Scientist: This site on a putative heme oxygenase from the Terrabacteria group mixes greasy helical surfaces with lysines and arginines. How does a nanobody cover the nonpolar parts while leaving the charges either paired or in water?

The target is: MTTLDVDSLSADAAPAFSERIKTETDAAHRETEQSRFVGALLGGELTTAGYAALLGQTYLVYTSLEEAGRTHADNELVAPFLSEDLLRVASLEADLEFLGGPNWRDELVALPATERYIARLKEVAFDWPAGFVAHHYLRYMGDLSGGQIIRRMLERAYGFETDGLRFYIFEGIPKPKPFKDDYRSNLDALQIPAEEQQRFIDEVNLAYRLNGDLFADLEGDIESYLVK

The starting nanobody is: QLQLVESGGGLVQPGGSLRLSCEASGFTGDIFIMGWYRQAPGKQRELVAFIINDGITNYADSVKGRFTISRDNAKNTVYLQMNSLRPEDTAIYYCAALGFDGWIFIDYWGKGTPVTVSS

Predicted structure:
Amino acid sequence: MTTLDVDSLSADAAPAFSERIKTETDAAHRETEQSRFVGALLGGELTTAGYAALLGQTYLVYTSLEEAGRTHADNELVAPFLSEDLLRVASLEADLEFLGGPNWRDELVALPATERYIARLKEVAFDWPAGFVAHHYLRYMGDLSGGQIIRRMLERAYGFETDGLRFYIFEGIPKPKPFKDDYRSNLDALQIPAEEQQRFIDEVNLAYRLNGDLFADLEGDIESYLVK
Amino acid sequence: QLQLVESGGGLVQPGGSLRLSCEASGFTGDIFIMGWYRQAPGKQRELVAFIINDGITNYADSVKGRFTISRDNAKNTVYLQMNSLRPEDTAIYYCAALGFDGWIFIDYWGKGTPVTVSS
């Protein structure tokens, strides 16, 4: 048999799930309100209280996400994604104590968007294992991807070395690229129905909006954080 | 399709110069952070330089004073001017773009352009 199977080679190969997630949740074209707060932070135009405000809301989200992760410790679908080396809560606690002193928890209040984010995690991340992975992917792979650049910019802007930056330092993952490649392979290996794959992608898109709303709340108070 | 395409790599003598370009296409808005990474044989990929859309730059210590990053936001193009090249700068140079929404970063990578610094 010497016929070429051109149609099977060219036409209908489905993209890998990890590639599909990236392309169907691509938000690279939205940079408006987030850019002002982020630009001011990375440019050193915010006080360290502004940075602590961002980390405080991030801490509240990660506390809920990592609580959900603990409930999935023995779940076969979730287990390939869980790693002690990814956990962020302890690093956030250390950074918040460094920035705000030992009583940093006393004034920490969830902003309205953070409350909605936590409510969504409680709604889907505890009882829907693939929904947990959707939120896990978005936060952890995002923070791992951006961490080296954000860390360097915060070092330049504020003079931090390790204290204040522990959230962006994944000490147990010295090689982020191989780790992320393995993570994407685990996404590609998920055995979930097409309808659940679509729910997963929709949940990642919702998670992007939840994070955007959190940032918009911080932006609404930006004047209180500007360096004089 | 979202693409980053590098050009300008090649063979150069020590002390020479090269200018790398990276053009981003398929993006519908401004890219917040663009930068260059490099990977020498047997080593980890390392950050070389980045530039954000308002012009703030950052450089690895090993290239400060020798390399200059710049961007043309209208063209979504980033440049790396590499002067006073050393054999240690030999690597595949990768363009990277970081888009984000709500502080969540999405990285995009080019296929790389090789740079060889040797006699």
């Amino acid at each position: 048999m010497t016929t070429l199977d051109v149609d099977s080679l060219s036409a209908d190969a489905a993209p890998a799930f990890s590639e599909r997630i990236k392309t169907e949740t691509d938000a690279a074209h939205r940079e408006t309100e987030q850019s002002r707060f982020v630009g001011a932070l990375l440019g050193g135009e915010l006080t360290t209280a502004g940075y602590a405000a961002l980390l405080g809301q991030t801490y509240l989200v990660y506390t809920s996400l990592e609580e959900a992760g603990r409930t999935h410790a023995d779940n076969e679908l979730v287990a390939p994604f869980l790693s002690e080396d990814l956990l962020r809560v302890a690093s956030l606690e250390a950074d918040l104590e460094f920035l705000g002193g030992p009583n940093w928890r006393d004034e920490l209040v969830a902003l309205p968007a953070t409350e909605r984010y936590i409510a969504r995690l409680k709604e889907v991340a505890f009882d829907w294992p693939a929904g947990f992975v959707a939120h896990h992917y978005l936060r952890y792979m995002g923070d791992l991807s951006g961490g080296q650049i954000i860390r360097r910019m915060l070092e330049r802007a504020y003079g931090f070395e390790t204290d204040g930056l522990r959230f962006y330092i994944f000490e147990g993952i010295p090689k982020p690229k191989p780790f992320k490649d393995d993570y994407r392979s685990n996404l590609d290996a998920l055995q979930i129905p097409a309808e659940e794959q679509q729910r997963f992608i929709d949940e990642v898109n919702l998670a992007y909006r939840l994070n955007g709303d959190l940032f918009a709340d911080l932006e609404g108070d930006i004047e209180s954080y500007l360096v004089k | 399709q979202l693409q980053l395409v590098e050009s300008g790599g090649g063979l150069v003598q020590p002390g020479g110069s090269l200018r790398l370009s990276c053009e981003a296409s398929g993006f519908t808005g401004d890219i917040f952070i663009m930068g260059w990474y490099r990977q020498a044989p047997g080593k980890q990929r390392e950050l070389v330089a980045f530039i954000i859309n308002d012009g703030i730059t950052n450089y690895a210590d090993s290239v400060k004073g020798r390399f200059t990053i710049s961007r043309d936001n209208a063209k979504n193009t980033v440049y790396l001017q590499m002067n006073s090249l050393r054999p240690e700068d030999t690597a595949i140079y990768y363009c990277a773009a970081l888009g984000f929404d709500g502080w969540i970063f999405i990285d995009y990578w080019g296929k790389g352009t090789p740079v060889t610094v040797s006699s």

Colleague: We can compare variants, each against the template, meaning the best design so far. However plausible they look, the structures and binding effects are all computed, not measured. Numbering runs sequentially along each chain, without an antibody scheme.

Scientist: The first round makes N58R in the binder's CDR2 and Y108F in CDR3. What happens?

Colleague: N58 grazes target R152, while Y108 rests against target K22 and A28 and hydrogen-bonds to D26. The variant scores below the template and has no reliable pose. Arginine may be repelled by R152, and phenylalanine lacks the hydrogen-bonding hydroxyl, so either could contribute.

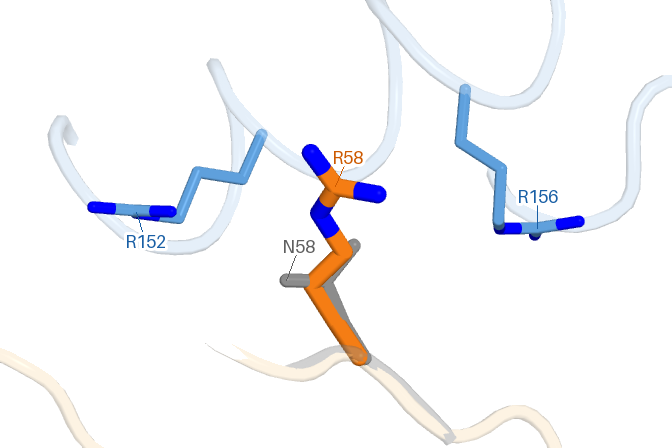
N58R is overlaid on the template's pose near target R152 and R156, with the old side chain gray, the new one orange and target residues blue. Here and below, any dashes link polar atoms that lie close in one sampled model; the text counts only contacts that most of the models share.

Scientist: What about D30H in CDR1 with F100N in CDR3?

Colleague: D30 has no steady partner, and F100 lies against target V38. The pair is predicted to be deleterious. Its placement is uncertain, but a small polar amide plausibly covers valine less well than a ring does.

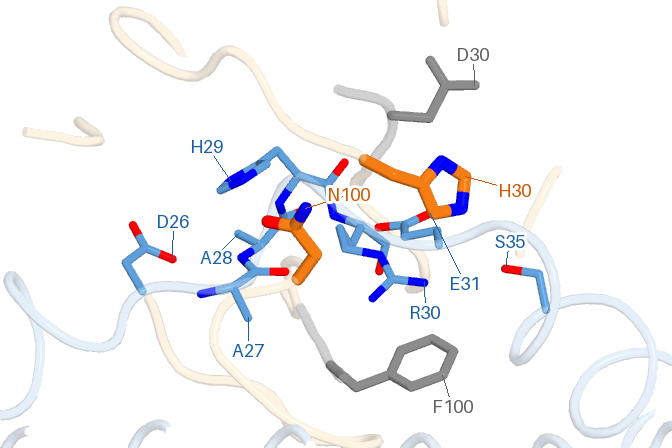
F100N and D30H are overlaid on the template's pose near target D26 through E31 and S35.

Scientist: And D30K with I52L in CDR2?

Colleague: D30 is unengaged, while I52 touches target M153. This variant is inferior by the score. Without a dependable pose, I cannot say whether the reversed charge or the altered branching matters.

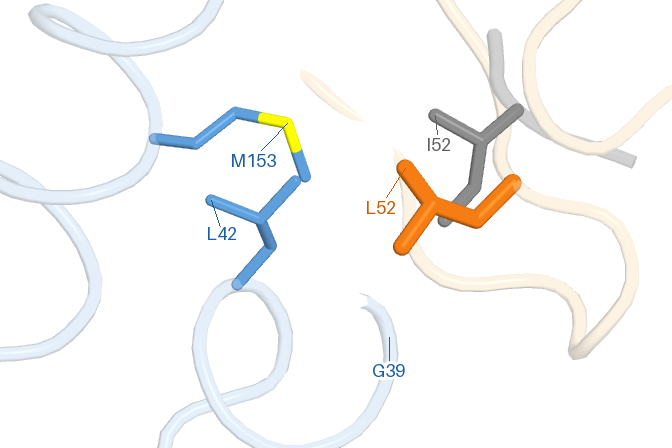
I52L is shown with target G39, L42 and M153.

Scientist: How do F32L in CDR1 and N53T in CDR2 fare?

Colleague: F32 covers target V38 and L42, and N53 makes no lasting contact. The variant scores far below the template. No trustworthy pose emerges, though leucine may cover that nonpolar patch less fully.

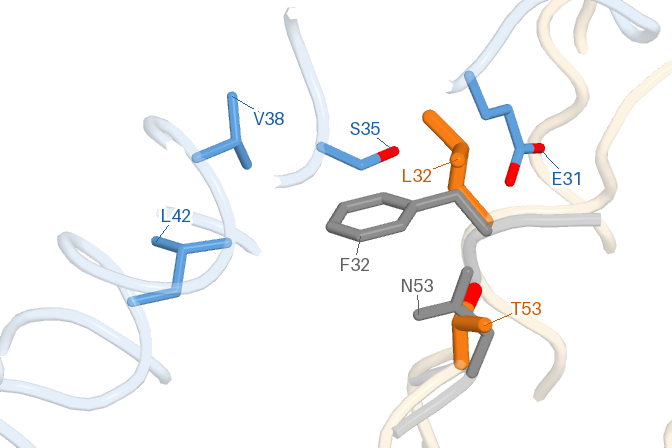
F32L and N53T are overlaid on the template's pose beside target E31, S35, V38 and L42.

Scientist: Suppose D30N comes with F100D?

Colleague: Again these replace the free D30 and the ring on target V38. They are predicted to destabilize the complex greatly. The geometry is unresolved, but pressing a carboxylate against valine would probably strip away its water without supplying a partner.

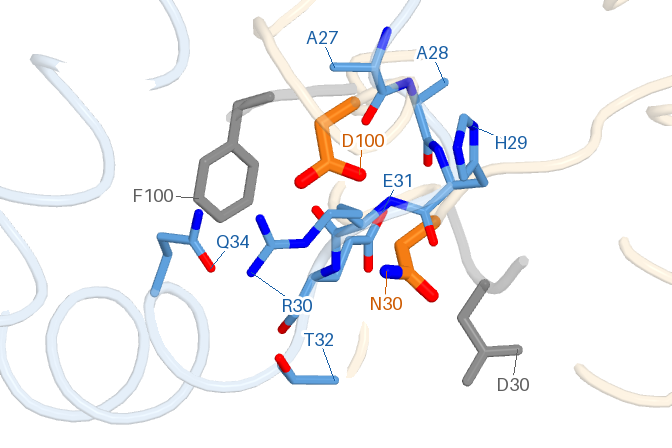
F100D and D30N are overlaid on the template's pose near target A27 through T32 and Q34.

Scientist: And D30N with L98W in CDR3?

Colleague: D30 lacks a partner, while L98 leans on target I149. This variant scores far above the template and replaces it. W98 keeps I149 and hydrogen-bonds to the backbone of target S145, while N30 only brushes target T32. Binder Y37 also gains a hydrogen bond to target Q148. Tryptophan's broad ring and NH donor offer a likely explanation, although its effect is not isolated.

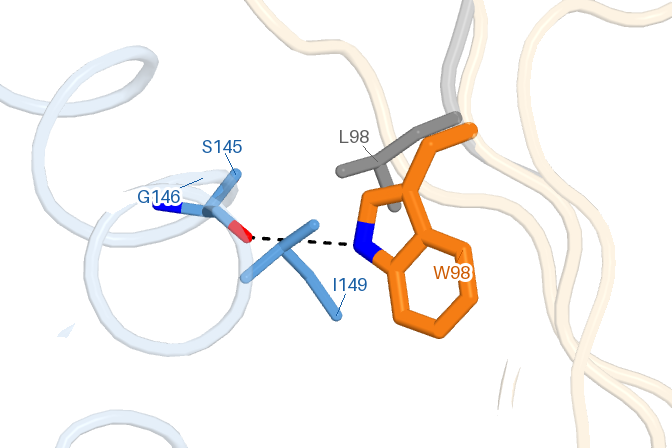
L98W is shown with target S145, G146 and I149.

Scientist: With N30 and W98 carried forward, what do F100L and D101P do?

Colleague: F100 touches target V38. D101 lies against target A27 and Y208 and forms a salt bridge with R30. The pair is inferior by the score. L100 only skims target T32 and V38, P101 keeps just Y208, and binder W98 loses its hydrogen bond. Those lost polar links may explain the drop.

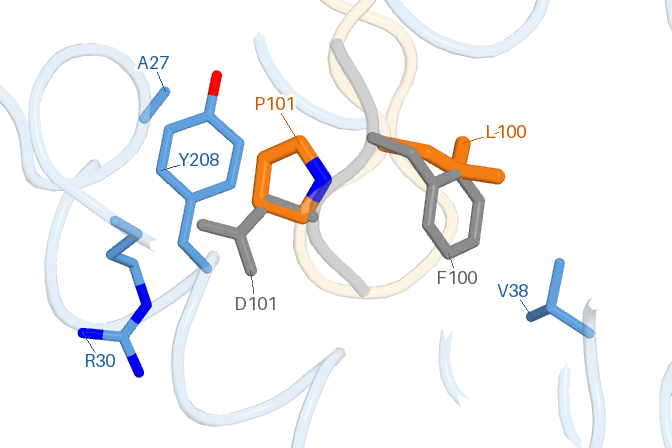
D101P and F100L are shown with target A27, R30, V38 and Y208.

Scientist: What if D101P accompanies N30D instead?

Colleague: N30 brushes target T32, and D101 pairs with target R30. This is predicted to destabilize the complex. Binder D30 grazes target E33, and P101 meets target H29, T32 and Y208. The salt bridge and W98's hydrogen bond disappear again, suggesting that proline disturbs CDR3 in this template.

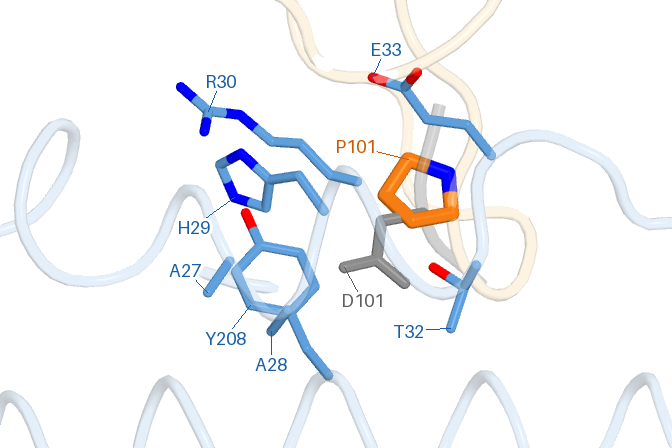
D101P is shown with target A27 through R30, T32, E33 and Y208.

Scientist: How about F100L with W103G, both in CDR3?

Colleague: F100 sits on target V38. W103 reaches among target V38, L41, L54, I150, Y168 and F215, hydrogen-bonding to Y168. The pair is predicted to be beneficial, and both changes enter the template. L100 contacts target S35 and V38, while G103 hardly reaches F215. The contacts do not explain the gain. Perhaps the bulky ring fits only with strain, which glycine relieves.

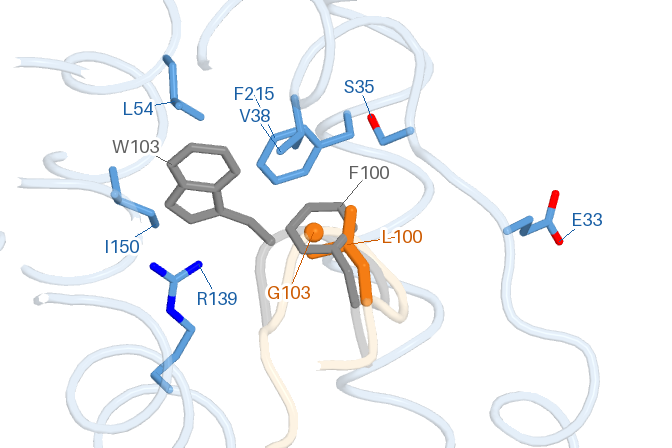
W103G and F100L are shown with target S35, V38, L54, I150 and F215.

Scientist: From that template, what follows from N58F and G103I?

Colleague: N58 now hydrogen-bonds to target R152 and touches M153, while G103 skims target F215. The variant is far inferior by the score. F58 rests on R152 without the hydrogen bond, and I103 meets target I150 and F215. Binder Y59 and W98 lose their hydrogen bonds too. Added nonpolar contact apparently fails to repay those losses, and bulk at 103 may displace the loop.

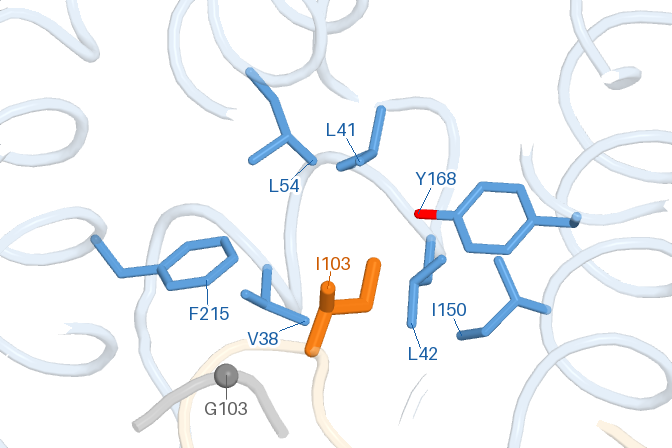
G103I is shown with target V38, L41, L42, L54, I150, Y168 and F215.

Scientist: What about G29R in CDR1 with Y108E?

Colleague: G29 has no regular partner, while Y108 lies on target K22 and hydrogen-bonds to D26. The variant scores below the template. R29 forms a salt bridge with D26, and E108 another with K22, but binder F32 loses target V38. Exposed ion pairs often gain little over contact with water, so they may not make up for lost aromatic packing.

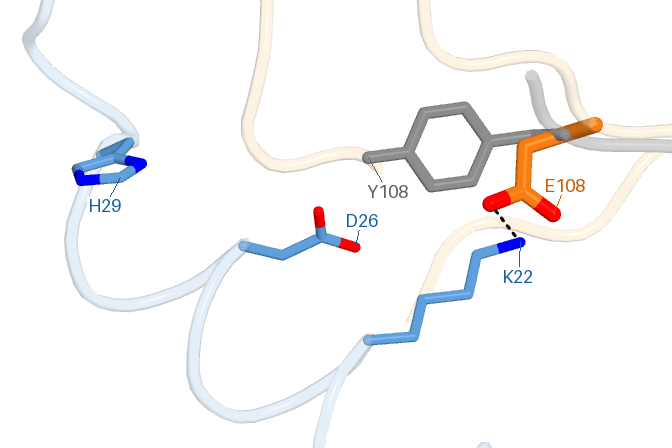
Y108E is shown with target K22, D26 and H29.

Scientist: And F32M with G102L in CDR3?

Colleague: F32 spans target Q34, V38 and L42, and G102 lightly approaches target Y208, N211, G212 and F215. The changes are predicted to be deleterious. M32 loses V38, while L102 contacts Y208 and makes a backbone hydrogen bond with G212. The cost could lie in losing either the ring or glycine's flexibility.

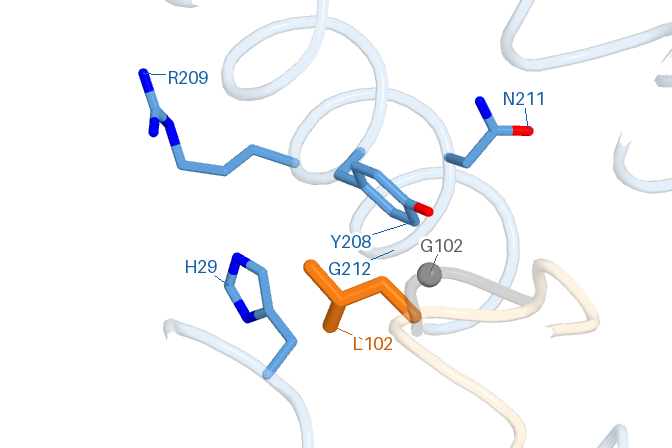
G102L is shown with target H29, Y208, R209, N211 and G212.

Scientist: How does a round with F50G in CDR2 and L100K turn out?

Colleague: F50 covers target I149, R152 and M153, and L100 touches target S35 and V38. The pair is predicted to destabilize the complex. G50 scarcely reaches M153, K100 keeps V38, and binder N58 and Y59 lose their hydrogen bonds to R152. Removing the ring probably loosens this patch, though lysine beside valine may also cost something.

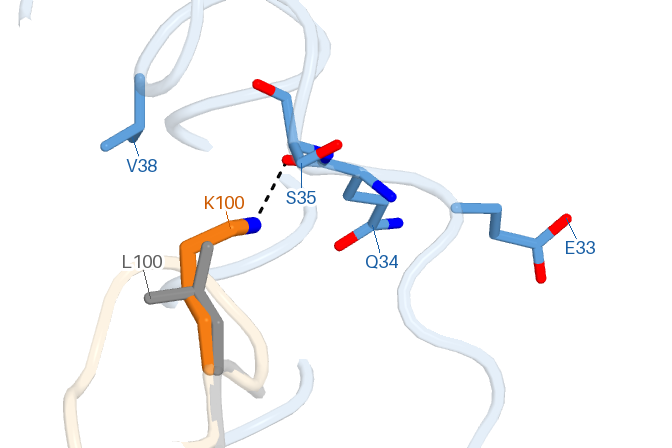
L100K is shown with target E33, Q34, S35 and V38.

Scientist: What about I52L and D54T, both in CDR2?

Colleague: I52 contacts target L42 and M153, while D54 has no consistent partner. This variant is superior by the score and becomes the template. L52 keeps only M153, T54 remains unengaged, and binder framework residue L47 gains target Q148. These small differences give no clear reason, and neither change can take sole credit.

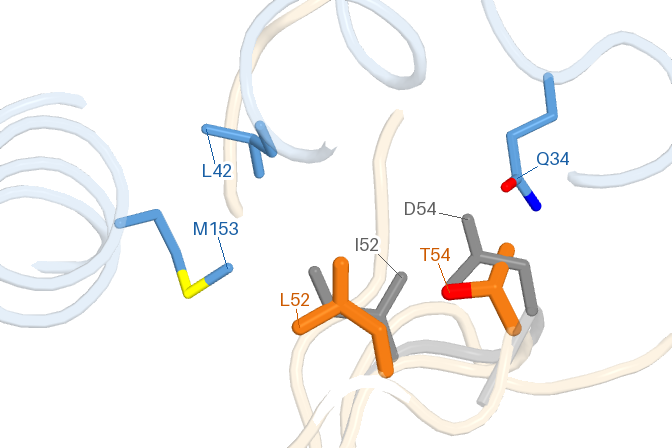
I52L and D54T are shown with target Q34, L42 and M153.

Scientist: Building on that, what do T28H and N30K do in CDR1?

Colleague: T28 hydrogen-bonds to the backbone of target A28, and N30 grazes target E31 and Q34. The pair is predicted to be neutral, so the template stays. H28 touches A28 and bonds to it through its own backbone, while K30 finds no steady partner. One hydrogen bond seems to substitute for the other.

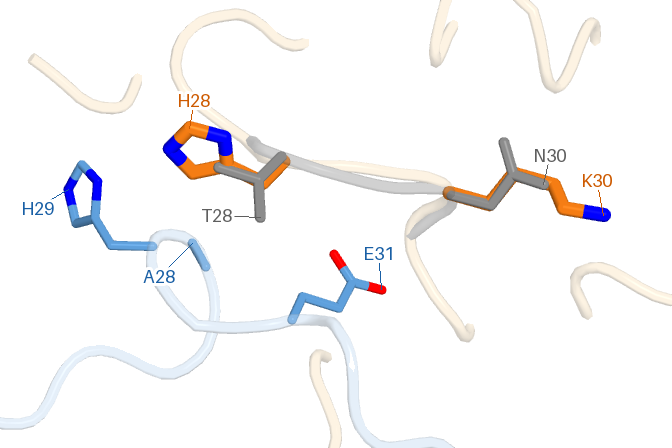
T28H and N30K are shown with target A28, H29 and E31.

Scientist: And L52H with D101W?

Colleague: L52 rests on target M153, while D101 touches target A27 and Y208 and pairs with R30. The variant scores far below the template. H52 keeps M153, but W101 moves to target H29 and T32, the pose shifts, and both the salt bridge and W98's hydrogen bond vanish. Tryptophan may be too large for the aspartate's place.

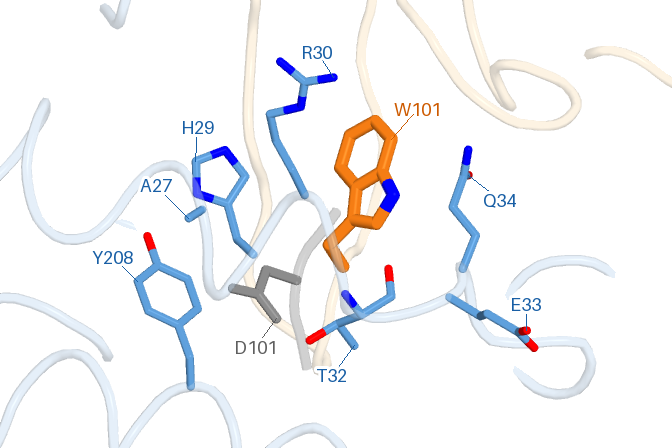
D101W is shown with target A27, H29, R30, T32 and Y208.

Scientist: What happens with N58D and D101P?

Colleague: N58 hydrogen-bonds to target R152, and D101 has its salt bridge with target R30. The variant scores about level with the template, which is retained. D58 forms a salt bridge with R152, while P101 lies against target A27, R30 and Y208. The new ion pair may offset the lost one.

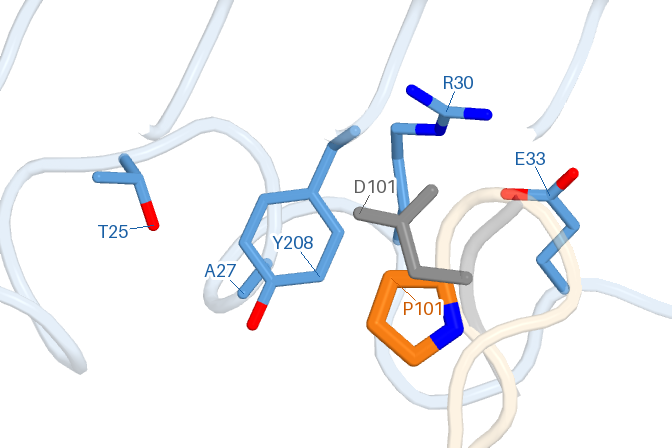
D101P is shown with target T25, A27, R30, E33 and Y208.

Scientist: Which design ranks highest overall?

Colleague: The one carrying D30N, I52L, D54T, L98W, F100L and W103G. It scores far above the start, and its interface is predicted with confidence.

Its sequence is: QLQLVESGGGLVQPGGSLRLSCEASGFTGNIFIMGWYRQAPGKQRELVAFILNTGITNYADSVKGRFTISRDNAKNTVYLQMNSLRPEDTAIYYCAAWGLDGGIFIDYWGKGTPVTVSS

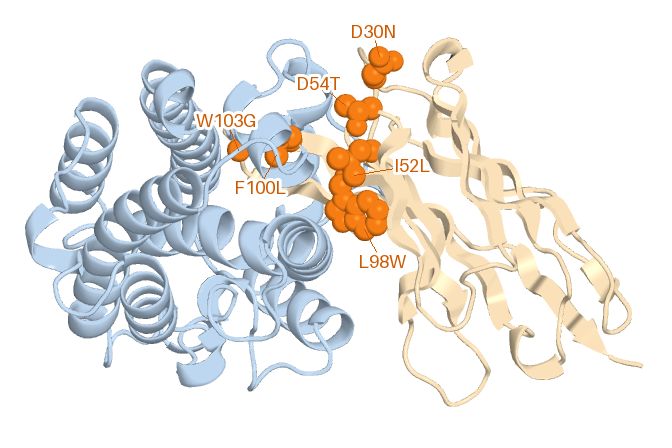
The whole final complex is shown with the target pale blue, the binder pale orange and side chains that differ from the start as orange spheres.

Scientist: So what does this target want from a binder?

Colleague: The predictions favor nonpolar cover supported by well-placed polar links. In the binder, that means tryptophan at 98 for target I149 and the S145 backbone, and aromatic rings at 32 for target V38 and L42 and at 50 for target I149 and M153. Leucine suits 52 and 100. Binder I104, F105 and I106 add hydrophobic contact, though no variant tests them.

Among polar partners, the favored design pairs binder N58 with target R152, D101 with target R30, D107 with target K180, and Y108 with target D26. It keeps glycine at 102 and 103, despite the contacts that larger residues make there.

The predictions disfavor variants with polar or charged residues at 100, bulk at 58 or 101 through 103, or loss of F32, F50 or Y108. Because the changes come in pairs, each of these single-position preferences remains an inference.